The binder covers a surface of a winged helix-turn-helix domain-containing protein from Photobacterium angustum that comprises a largely hydrophobic helical face, an adjoining loop and a short strand near the N-terminus. The binder is a nanobody of 119 residues, and both chains are numbered sequentially, without an antibody numbering scheme.

Target sequence: MLNNYRIKNVTFCSNRAVLSNGEQQQELNFTEAKLLEILLSKVNETVLKETLKEFAWQHTVVTDSSLTKSIAKLRKALVFFFRG

Starting nanobody sequence: QVQLVESGGGLVQAGGSLRLSCAASGYTDSIVFIGWYRQAPGKERELVAGIDDVMGKIYYADSVKGRFTISRDNAKNTVYLQMNSLKPEDTAVYYCAARSIFNLPYFYWGQGTQVTVSS

Predicted starting complex, target first:
């Protein structure tokens, strides 16, 4: 796992849960940041739902609905920030 | 909204070569991974080769290392798979796949192109 991920002109700092393009910053909540971190570290793989839940919620048992809602929130933040 | 169109499949004798192309269109600046998967009859789809733009890596399945080469022409938004020294076990439908930061965790898939390697 890296502390920083580069996505085109954007840096994601996983420790700080911050997206930055040098002029703008956007904070993600803890769960969103953990989801983005594992997904960016494994872009070539299918990551199982259970793996996502364990990584993002620190082994707390959560529902598929909670995962789906958090992914949706993450995607909205990314679209807004990247002008997608 | 990324669209992928494969081409270049066909019938070839063992030991021969083919070059597959995958033309990407739409919001291609959002792509963080693009590569090739294949699915042989009765088997699960497997990753063959891919370009990981986040980690800056190129991946190859062990079964194709040294024989297949993935490359990209950014000006044409096209990814290629050069397949050399083809074997009958390479017979499969080859799919181009891409992962966009906006569609995580899902992949976009092309329609597939058949590669058949005869003895």
């Amino acid at each position: 796992m890296l502390n920083n991920y580069r996505i085109k002109n954007v840096t994601f700092c996983s420790n700080r849960a911050v997206l930055s393009n040098g002029e703008q910053q956007q904070e993600l909540n803890f769960t969103e940041a953990k989801l983005l971190e594992i997904l960016l570290s494994k872009v070539n793989e299918t990551v199982l739902k259970e793996t996502l839940k364990e990584f993002a919620w620190q082994h707390t048992v959560v529902t598929d609905s909670s995962l789906t809602k958090s992914i949706a929130k993450l995607r909205k933040a990314l679209v807004f920030f990247f002008r997608g | 909204q990324v669209q992928l169109v494969e081409s270049g499949g066909g019938l070839v004798q063992a030991g021969g070569s083919l070059r597959l192309s995958c033309a990407a269109s739409g919001y291609t600046d959002s792509i963080v991974f693009i590569g090739w998967y294949r699915q042989a009859p009765g088997k699960e789809r497997e990753l063959v080769a891919g370009i990981d733009d986040v980690m800056g890596k190129i991946y190859y399945a062990d079964s194709v290392k040294g024989r297949f080469t993935i490359s990209r022409d950014n000006a044409k938004n096209t990814v290629y798979l050069q397949m050399n020294s083809l074997k009958p076990e390479d017979t499969a439908v080859y799919y181009c796949a891409a992962r966009s930061i906006f569609n995580l965790p899902y992949f976009y898939w092309g329609q597939g192109t058949q590669v058949t390697v005869s003895s």

All structures and effects described here are computed, and none has been confirmed by experiment. In the starting model, CDR3 lies across the target's helical residues L39, I71, R75, L78, V79 and F82. CDR1, two framework residues and the ends of CDR3 meet the target loop from K42 to E45, while CDR2 reaches the target's L2, Y5, L40 and V43. Each mutant is compared with the parent sequence, meaning the best design up to that point.

Introduced into the binder, the substitution of F to L at position 102 gives an improved predicted affinity. This CDR3 residue rests on the target's L78, V79 and F82 both before and after the change, so the smaller, more flexible leucine may simply fit the hydrophobic patch better than a rigid ring. Elsewhere, the backbone of binder I31 gains a hydrogen bond to target K8, binder F107 reaches target N44, and binder V32 eases away from target V43. The mutant becomes the parent sequence.

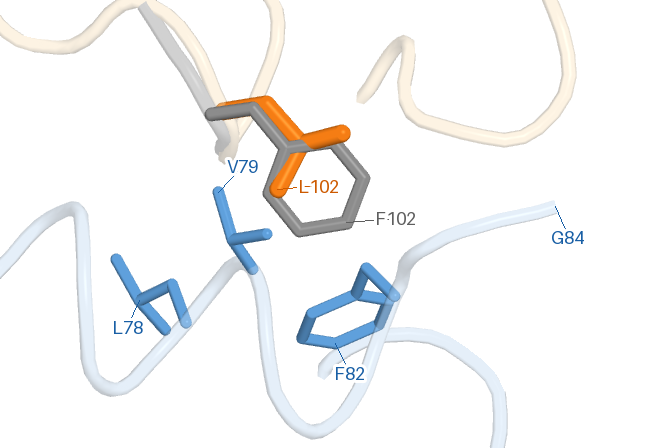
F to L at position 102 beside target L78, V79 and F82, with the old side chain in gray, the new one in orange and target residues in blue. These views use one predicted model apiece and draw its polar contacts as dashes; the description keeps to bonds found in a majority of the models.

According to the prediction, the mutant with V to I at position 32 binds the target better than the parent sequence. The valine, in CDR1, only grazes the target's I7 and V43, whereas isoleucine settles against V43, suggesting that its extra carbon fills a small gap. Binder V54 also meets V43, and the target's R75 gains a hydrogen bond from the backbone of binder N103 and a contact with binder Y106. I32 joins L102 in the parent sequence.

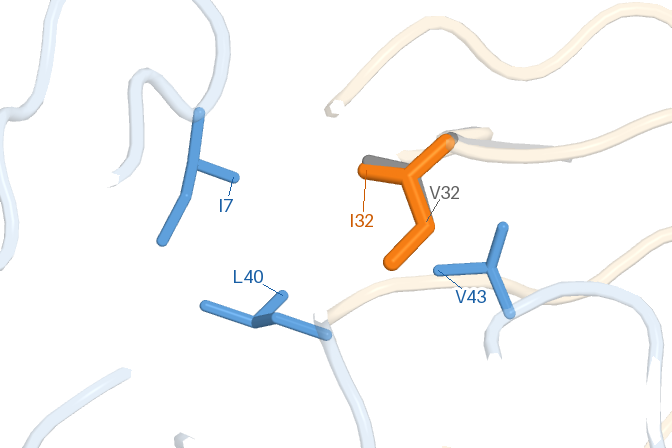
V to I at position 32, with target I7, L40 and V43.

The next mutant combines L to A at position 102, L to M at position 104 and F to V at position 107, and its computed binding is judged far worse than that of the parent sequence. Alanine keeps the target's F82 and touches G84 but gives up L78, V79 and R83. Methionine preserves the contacts with target L39 and R75, while valine loses the hold of phenylalanine on target N44 and E45. Binder R99 also loses its hydrogen bond to target K42. Reduced hydrophobic coverage is a plausible cause, although no single substitution can be blamed, and none is kept.

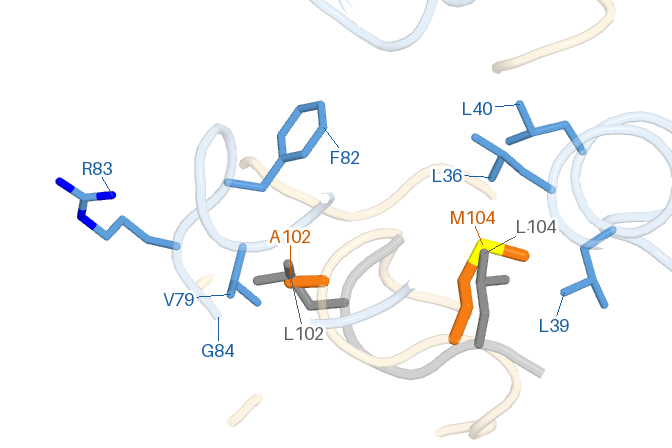
L to A at position 102 and L to M at position 104, with target L39, V79, F82, R83 and G84.

With F to R at position 107, the binder is expected to bind about as tightly as before. The phenylalanine lies against the target's N44 and E45, whereas arginine rests on neighboring T46 and forms a hydrogen bond with it. This stretch of the loop is polar, and one kind of contact apparently compensates for the other. The parent sequence retains F107.

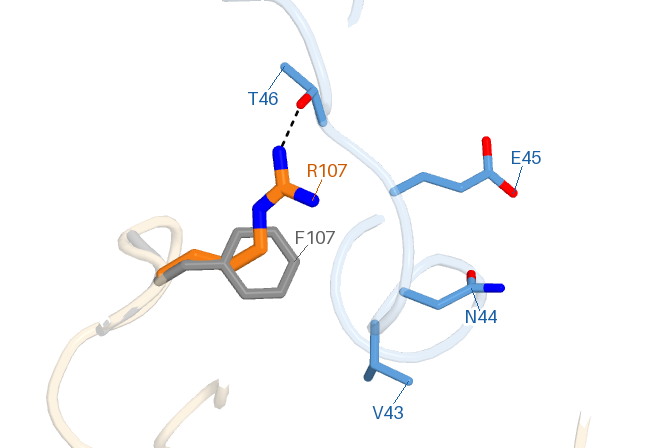
F to R at position 107, with target V43, N44, E45 and T46.

After the substitution of F to Y at position 33, the modelled complex stays about as stable as it was. Either ring in this CDR1 position covers the target's V43 and N44, and the added hydroxyl finds no hydrogen-bonding partner on the target. Nearby, binder Y59 replaces binder L47 against N44, to no net advantage, and F33 remains.

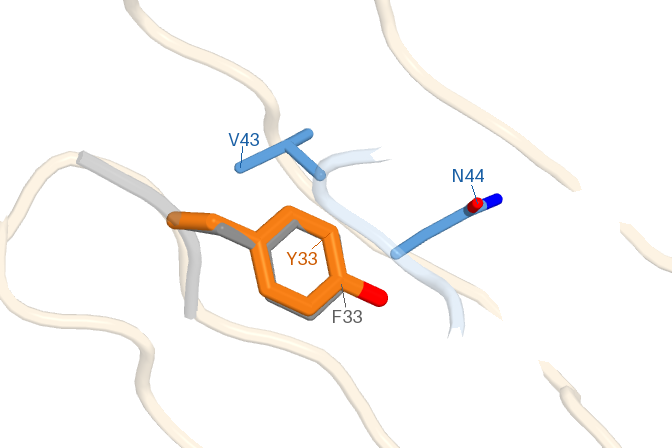
F to Y at position 33, with target V43 and N44.

Placed in CDR2, G to D at position 56 leaves the predicted affinity essentially conserved. Neither glycine nor aspartate makes a lasting contact with the target, so the new charge presumably faces solvent. The parent sequence is unchanged.

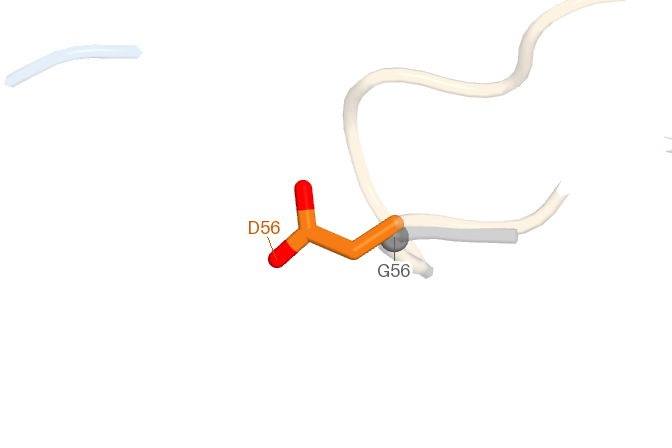
G to D at position 56, with no target residue close enough to be drawn.

The mutant with V to E at position 54 is predicted to bind worse than the parent sequence. Valine, in CDR2, sits among the target's Y5, L40 and V43. Glutamate leaves them for target I7 and K8, forming a salt bridge with K8 and a hydrogen bond to its backbone. Binder D29 and D53 also engage K8, while binder N103 and Y106 release target R75. The new polar interactions apparently fail to repay the lost contacts, perhaps because charged groups are costly to remove from water. V54 is retained.

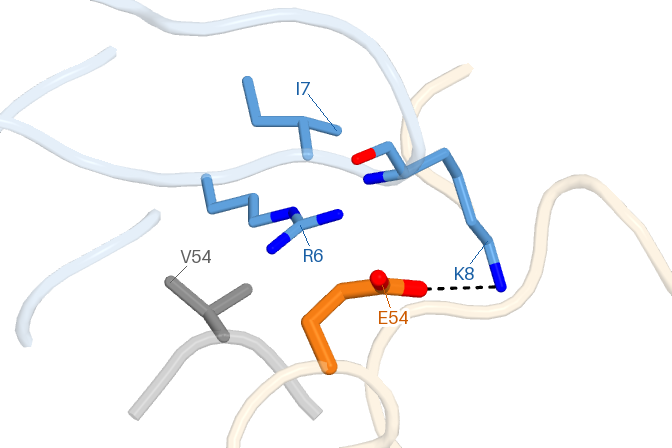
V to E at position 54, with the old binder laid onto the new pose beside target R6, I7 and K8.

When the mutant with I to L at position 101 is compared with the parent sequence, its computed binding is judged worse. Both isomers contact the target's I7, L78 and F82 from CDR3, so the immediate partners do not explain the difference. However, binder I31 loses its hydrogen bond to target K8, and both binder N103 and Y106 leave target R75. Moving the branch point of the side chain may disturb how the loop is seated. Isoleucine is kept.

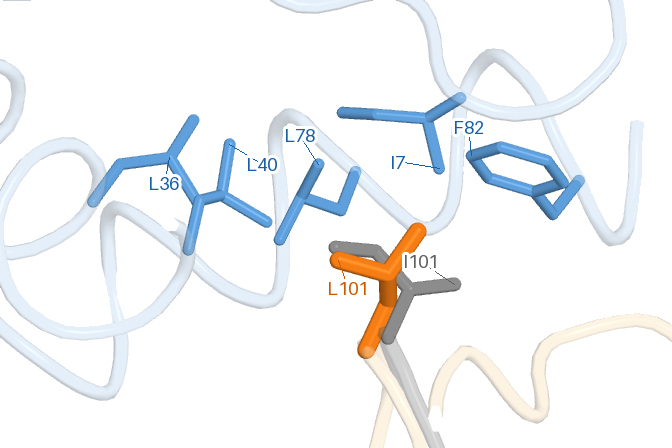
I to L at position 101, with target I7, L36, L40, L78 and F82.

With I to F at position 101, the binder is expected to bind far less tightly. The ring meets the same target residues, I7, L78 and F82, and the contacts of binder N103 and Y106 with target R75 again disappear. These changes hardly account for so large an effect. Taken with the leucine mutant, the result suggests a site that selects for shape as well as hydrophobicity and has little room for an aromatic ring. I101 stays.

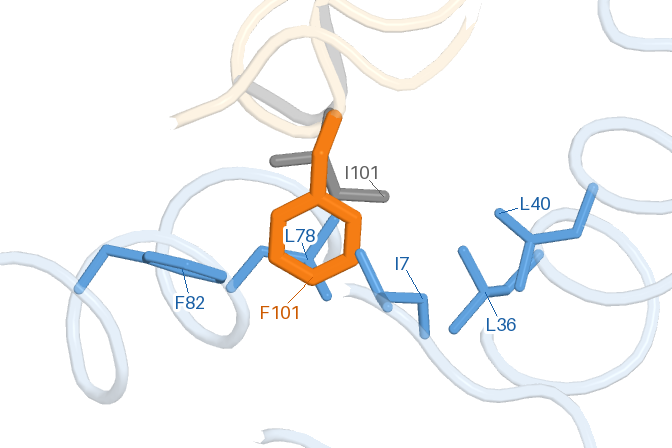
I to F at position 101, with target I7, L36, L40, L78 and F82.

Owing to the combination of M to Y at position 55, Y to S at position 106 and F to K at position 107, the modelled complex weakens. Tyrosine 55 keeps the methionine's partners on the target, L2, Y5 and S41. Serine loses the contact with target R75, and lysine trades target N44 and E45 for a hydrogen bond to T46. Since arginine is tolerated at 107, suspicion falls somewhat more on the other two substitutions, but their effects cannot be separated. All three are discarded.

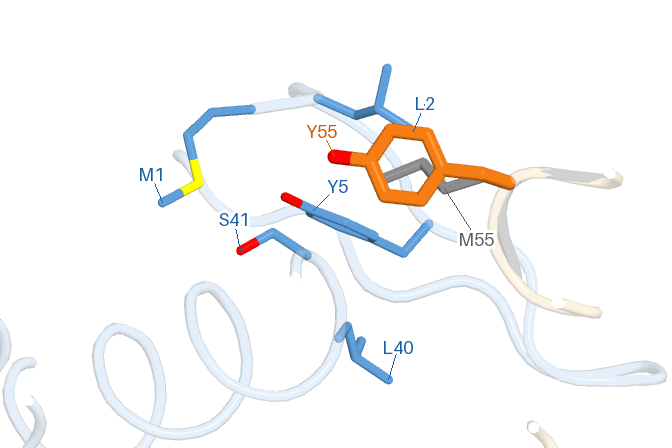
M to Y at position 55, with target M1, L2, Y5, L40 and S41.

Introduced into the parent sequence, L to I at position 102 gives a predicted affinity that is about the same. Leucine here touches the target's L78, V79, F82 and R83, while isoleucine keeps only V79 and F82. The backbone hydrogen bond from binder N103 to target R75 is lost as well. An aliphatic side chain of this size seems sufficient even with fewer partners, but without a gain L102 remains.

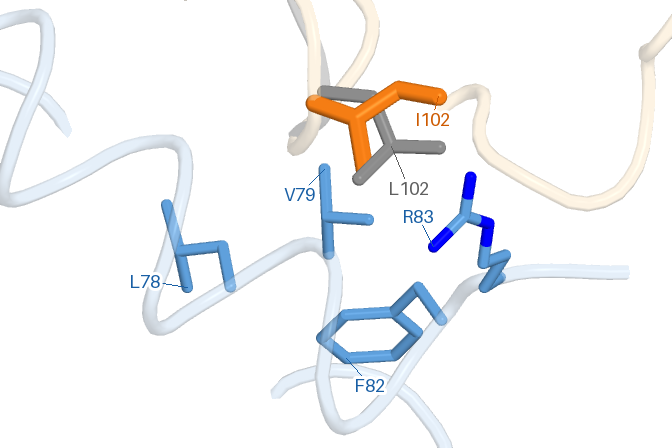
L to I at position 102, with target L78, V79, F82 and R83.

According to the prediction, the mutant with F to W at position 33 binds no differently from the parent sequence. The indole covers the target's V43 and N44 just as the phenyl ring does. Binder D53 gains a salt bridge with target K8, while binder V54 and N103 lose their contacts with target V43 and R75, respectively. The equivalence of three aromatic residues suggests an open site where extra bulk neither clashes nor helps. F33 is kept.

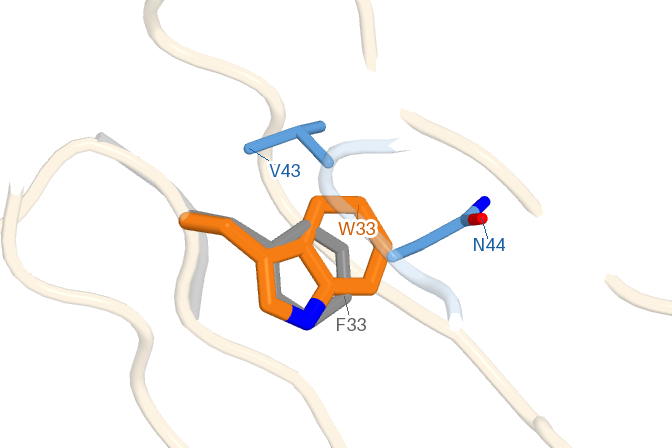
F to W at position 33, with target V43 and N44.

The mutant with L to F at position 102 restores the starting residue, now alongside I32, and its computed binding is judged worse. Phenylalanine keeps the target's V79, F82 and R83 but misses L78. Binder I101 loses target I7, and binder N103 and Y106 lose target R75, as though the ring displaced the surrounding loop. Leucine is thus preferred to phenylalanine in both backgrounds and is retained.

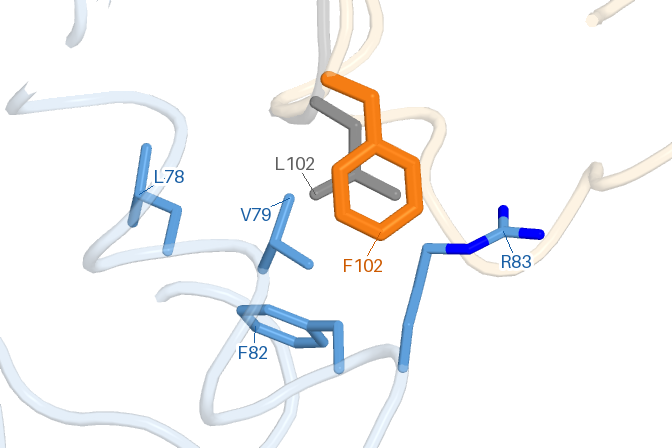
L to F at position 102, with target L78, V79, F82 and R83.

With N to D at position 103, the binder is expected to bind about as tightly as the parent sequence. The asparagine bonds to the target's R75 through its backbone, whereas aspartate only brushes that residue and forms no salt bridge despite its opposite charge. The backbone hydrogen bond therefore appears dispensable, and its loss alone is unlikely to explain the weaker mutants. N103 stays.

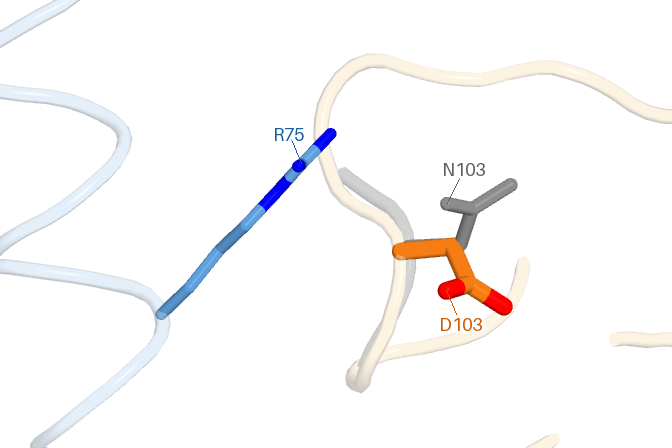
N to D at position 103, with target R75.

Owing to the joint substitution of D to N at position 52, G to D at position 56 and R to K at position 99, the complex is predicted to strengthen. In CDR2, residue 52 draws back from target V43, and D56 forms a salt bridge with target R6. In CDR3, lysine keeps the arginine's contact with V43 and its hydrogen bonds to the backbone of target V43 and E45, losing the one to K42. Binder D29 and D53 engage target K8, and binder I32 reaches target I7, while binder V54 leaves Y5 and V43, and binder I101 leaves I7. Because D56 alone is neutral and makes no contact, its salt bridge seems to depend on the accompanying substitutions, perhaps through a shift of CDR2 toward the target strand. The gain belongs to the set, and all three enter the parent sequence.

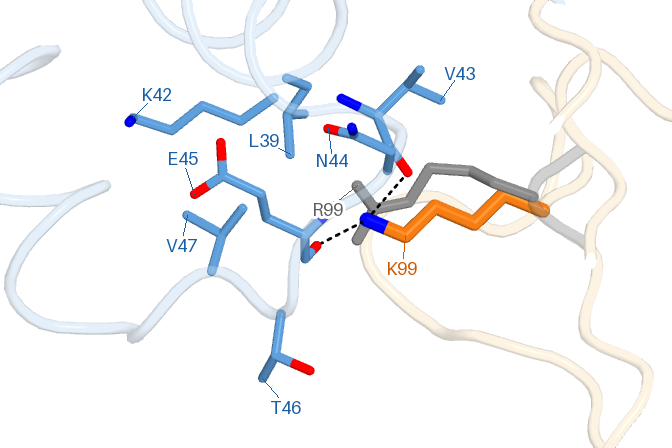
R to K at position 99, with target K42, V43, N44 and E45.

Introduced into this parent sequence, I to K at position 101 severely compromises the predicted affinity. Isoleucine rests on the target's L78 and F82, but the mutant cannot be placed reliably on the target, so no new contacts can be described. The likely reason is the cost of bringing a charged amine into a hydrophobic site. The substitution is rejected.

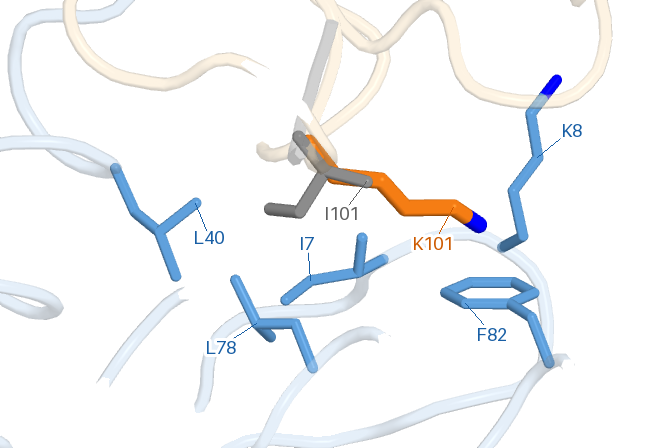
I to K at position 101, with target I7, K8, L40, L78 and F82.

The best design overall carries V to I at position 32, D to N at position 52, G to D at position 56, R to K at position 99 and F to L at position 102. It is predicted to bind far better than the starting nanobody, and its interface is modelled with confidence.

Final nanobody sequence: QVQLVESGGGLVQAGGSLRLSCAASGYTDSIIFIGWYRQAPGKERELVAGINDVMDKIYYADSVKGRFTISRDNAKNTVYLQMNSLKPEDTAVYYCAAKSILNLPYFYWGQGTQVTVSS

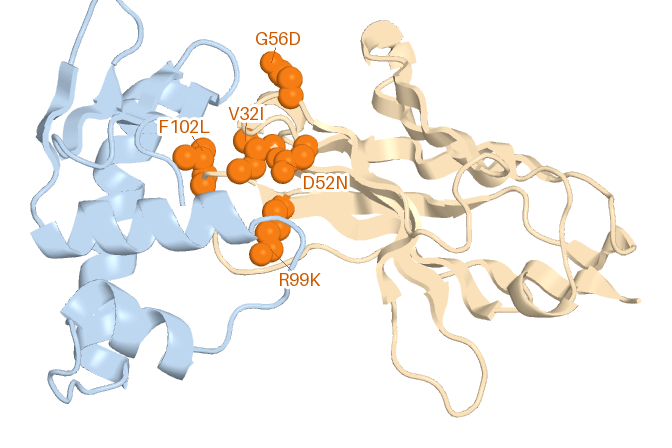
The whole final complex, with the target in pale blue, the binder in pale orange and the side chains that differ from the start as orange spheres.

Against this target, the predictions favor aliphatic side chains of well-matched shape on the helical face. Binder position 101, against target L78 and F82, is the most demanding of those tested and prefers isoleucine to leucine, phenylalanine or lysine. Position 102 suits leucine or isoleucine over target V79 and its neighbors, with binder L104 and P105 covering target L39. Isoleucine at 32 and valine at 54 extend the hydrophobic contact to target I7, L40 and V43. At the target loop, the models accept any of the three aromatic residues tried at 33 and either phenylalanine or arginine at 107, while a basic residue at 99 and the framework residue Y37 bond to the target backbone. Binder D53 and D56 pair with target K8 and R6, although D56 appears in an improved design only together with N52 and K99. The predictions argue against aromatic rings at 101 or 102, against charge at 101 or an acidic residue at 54, and against trading away hydrophobic contact for additional polar bonds.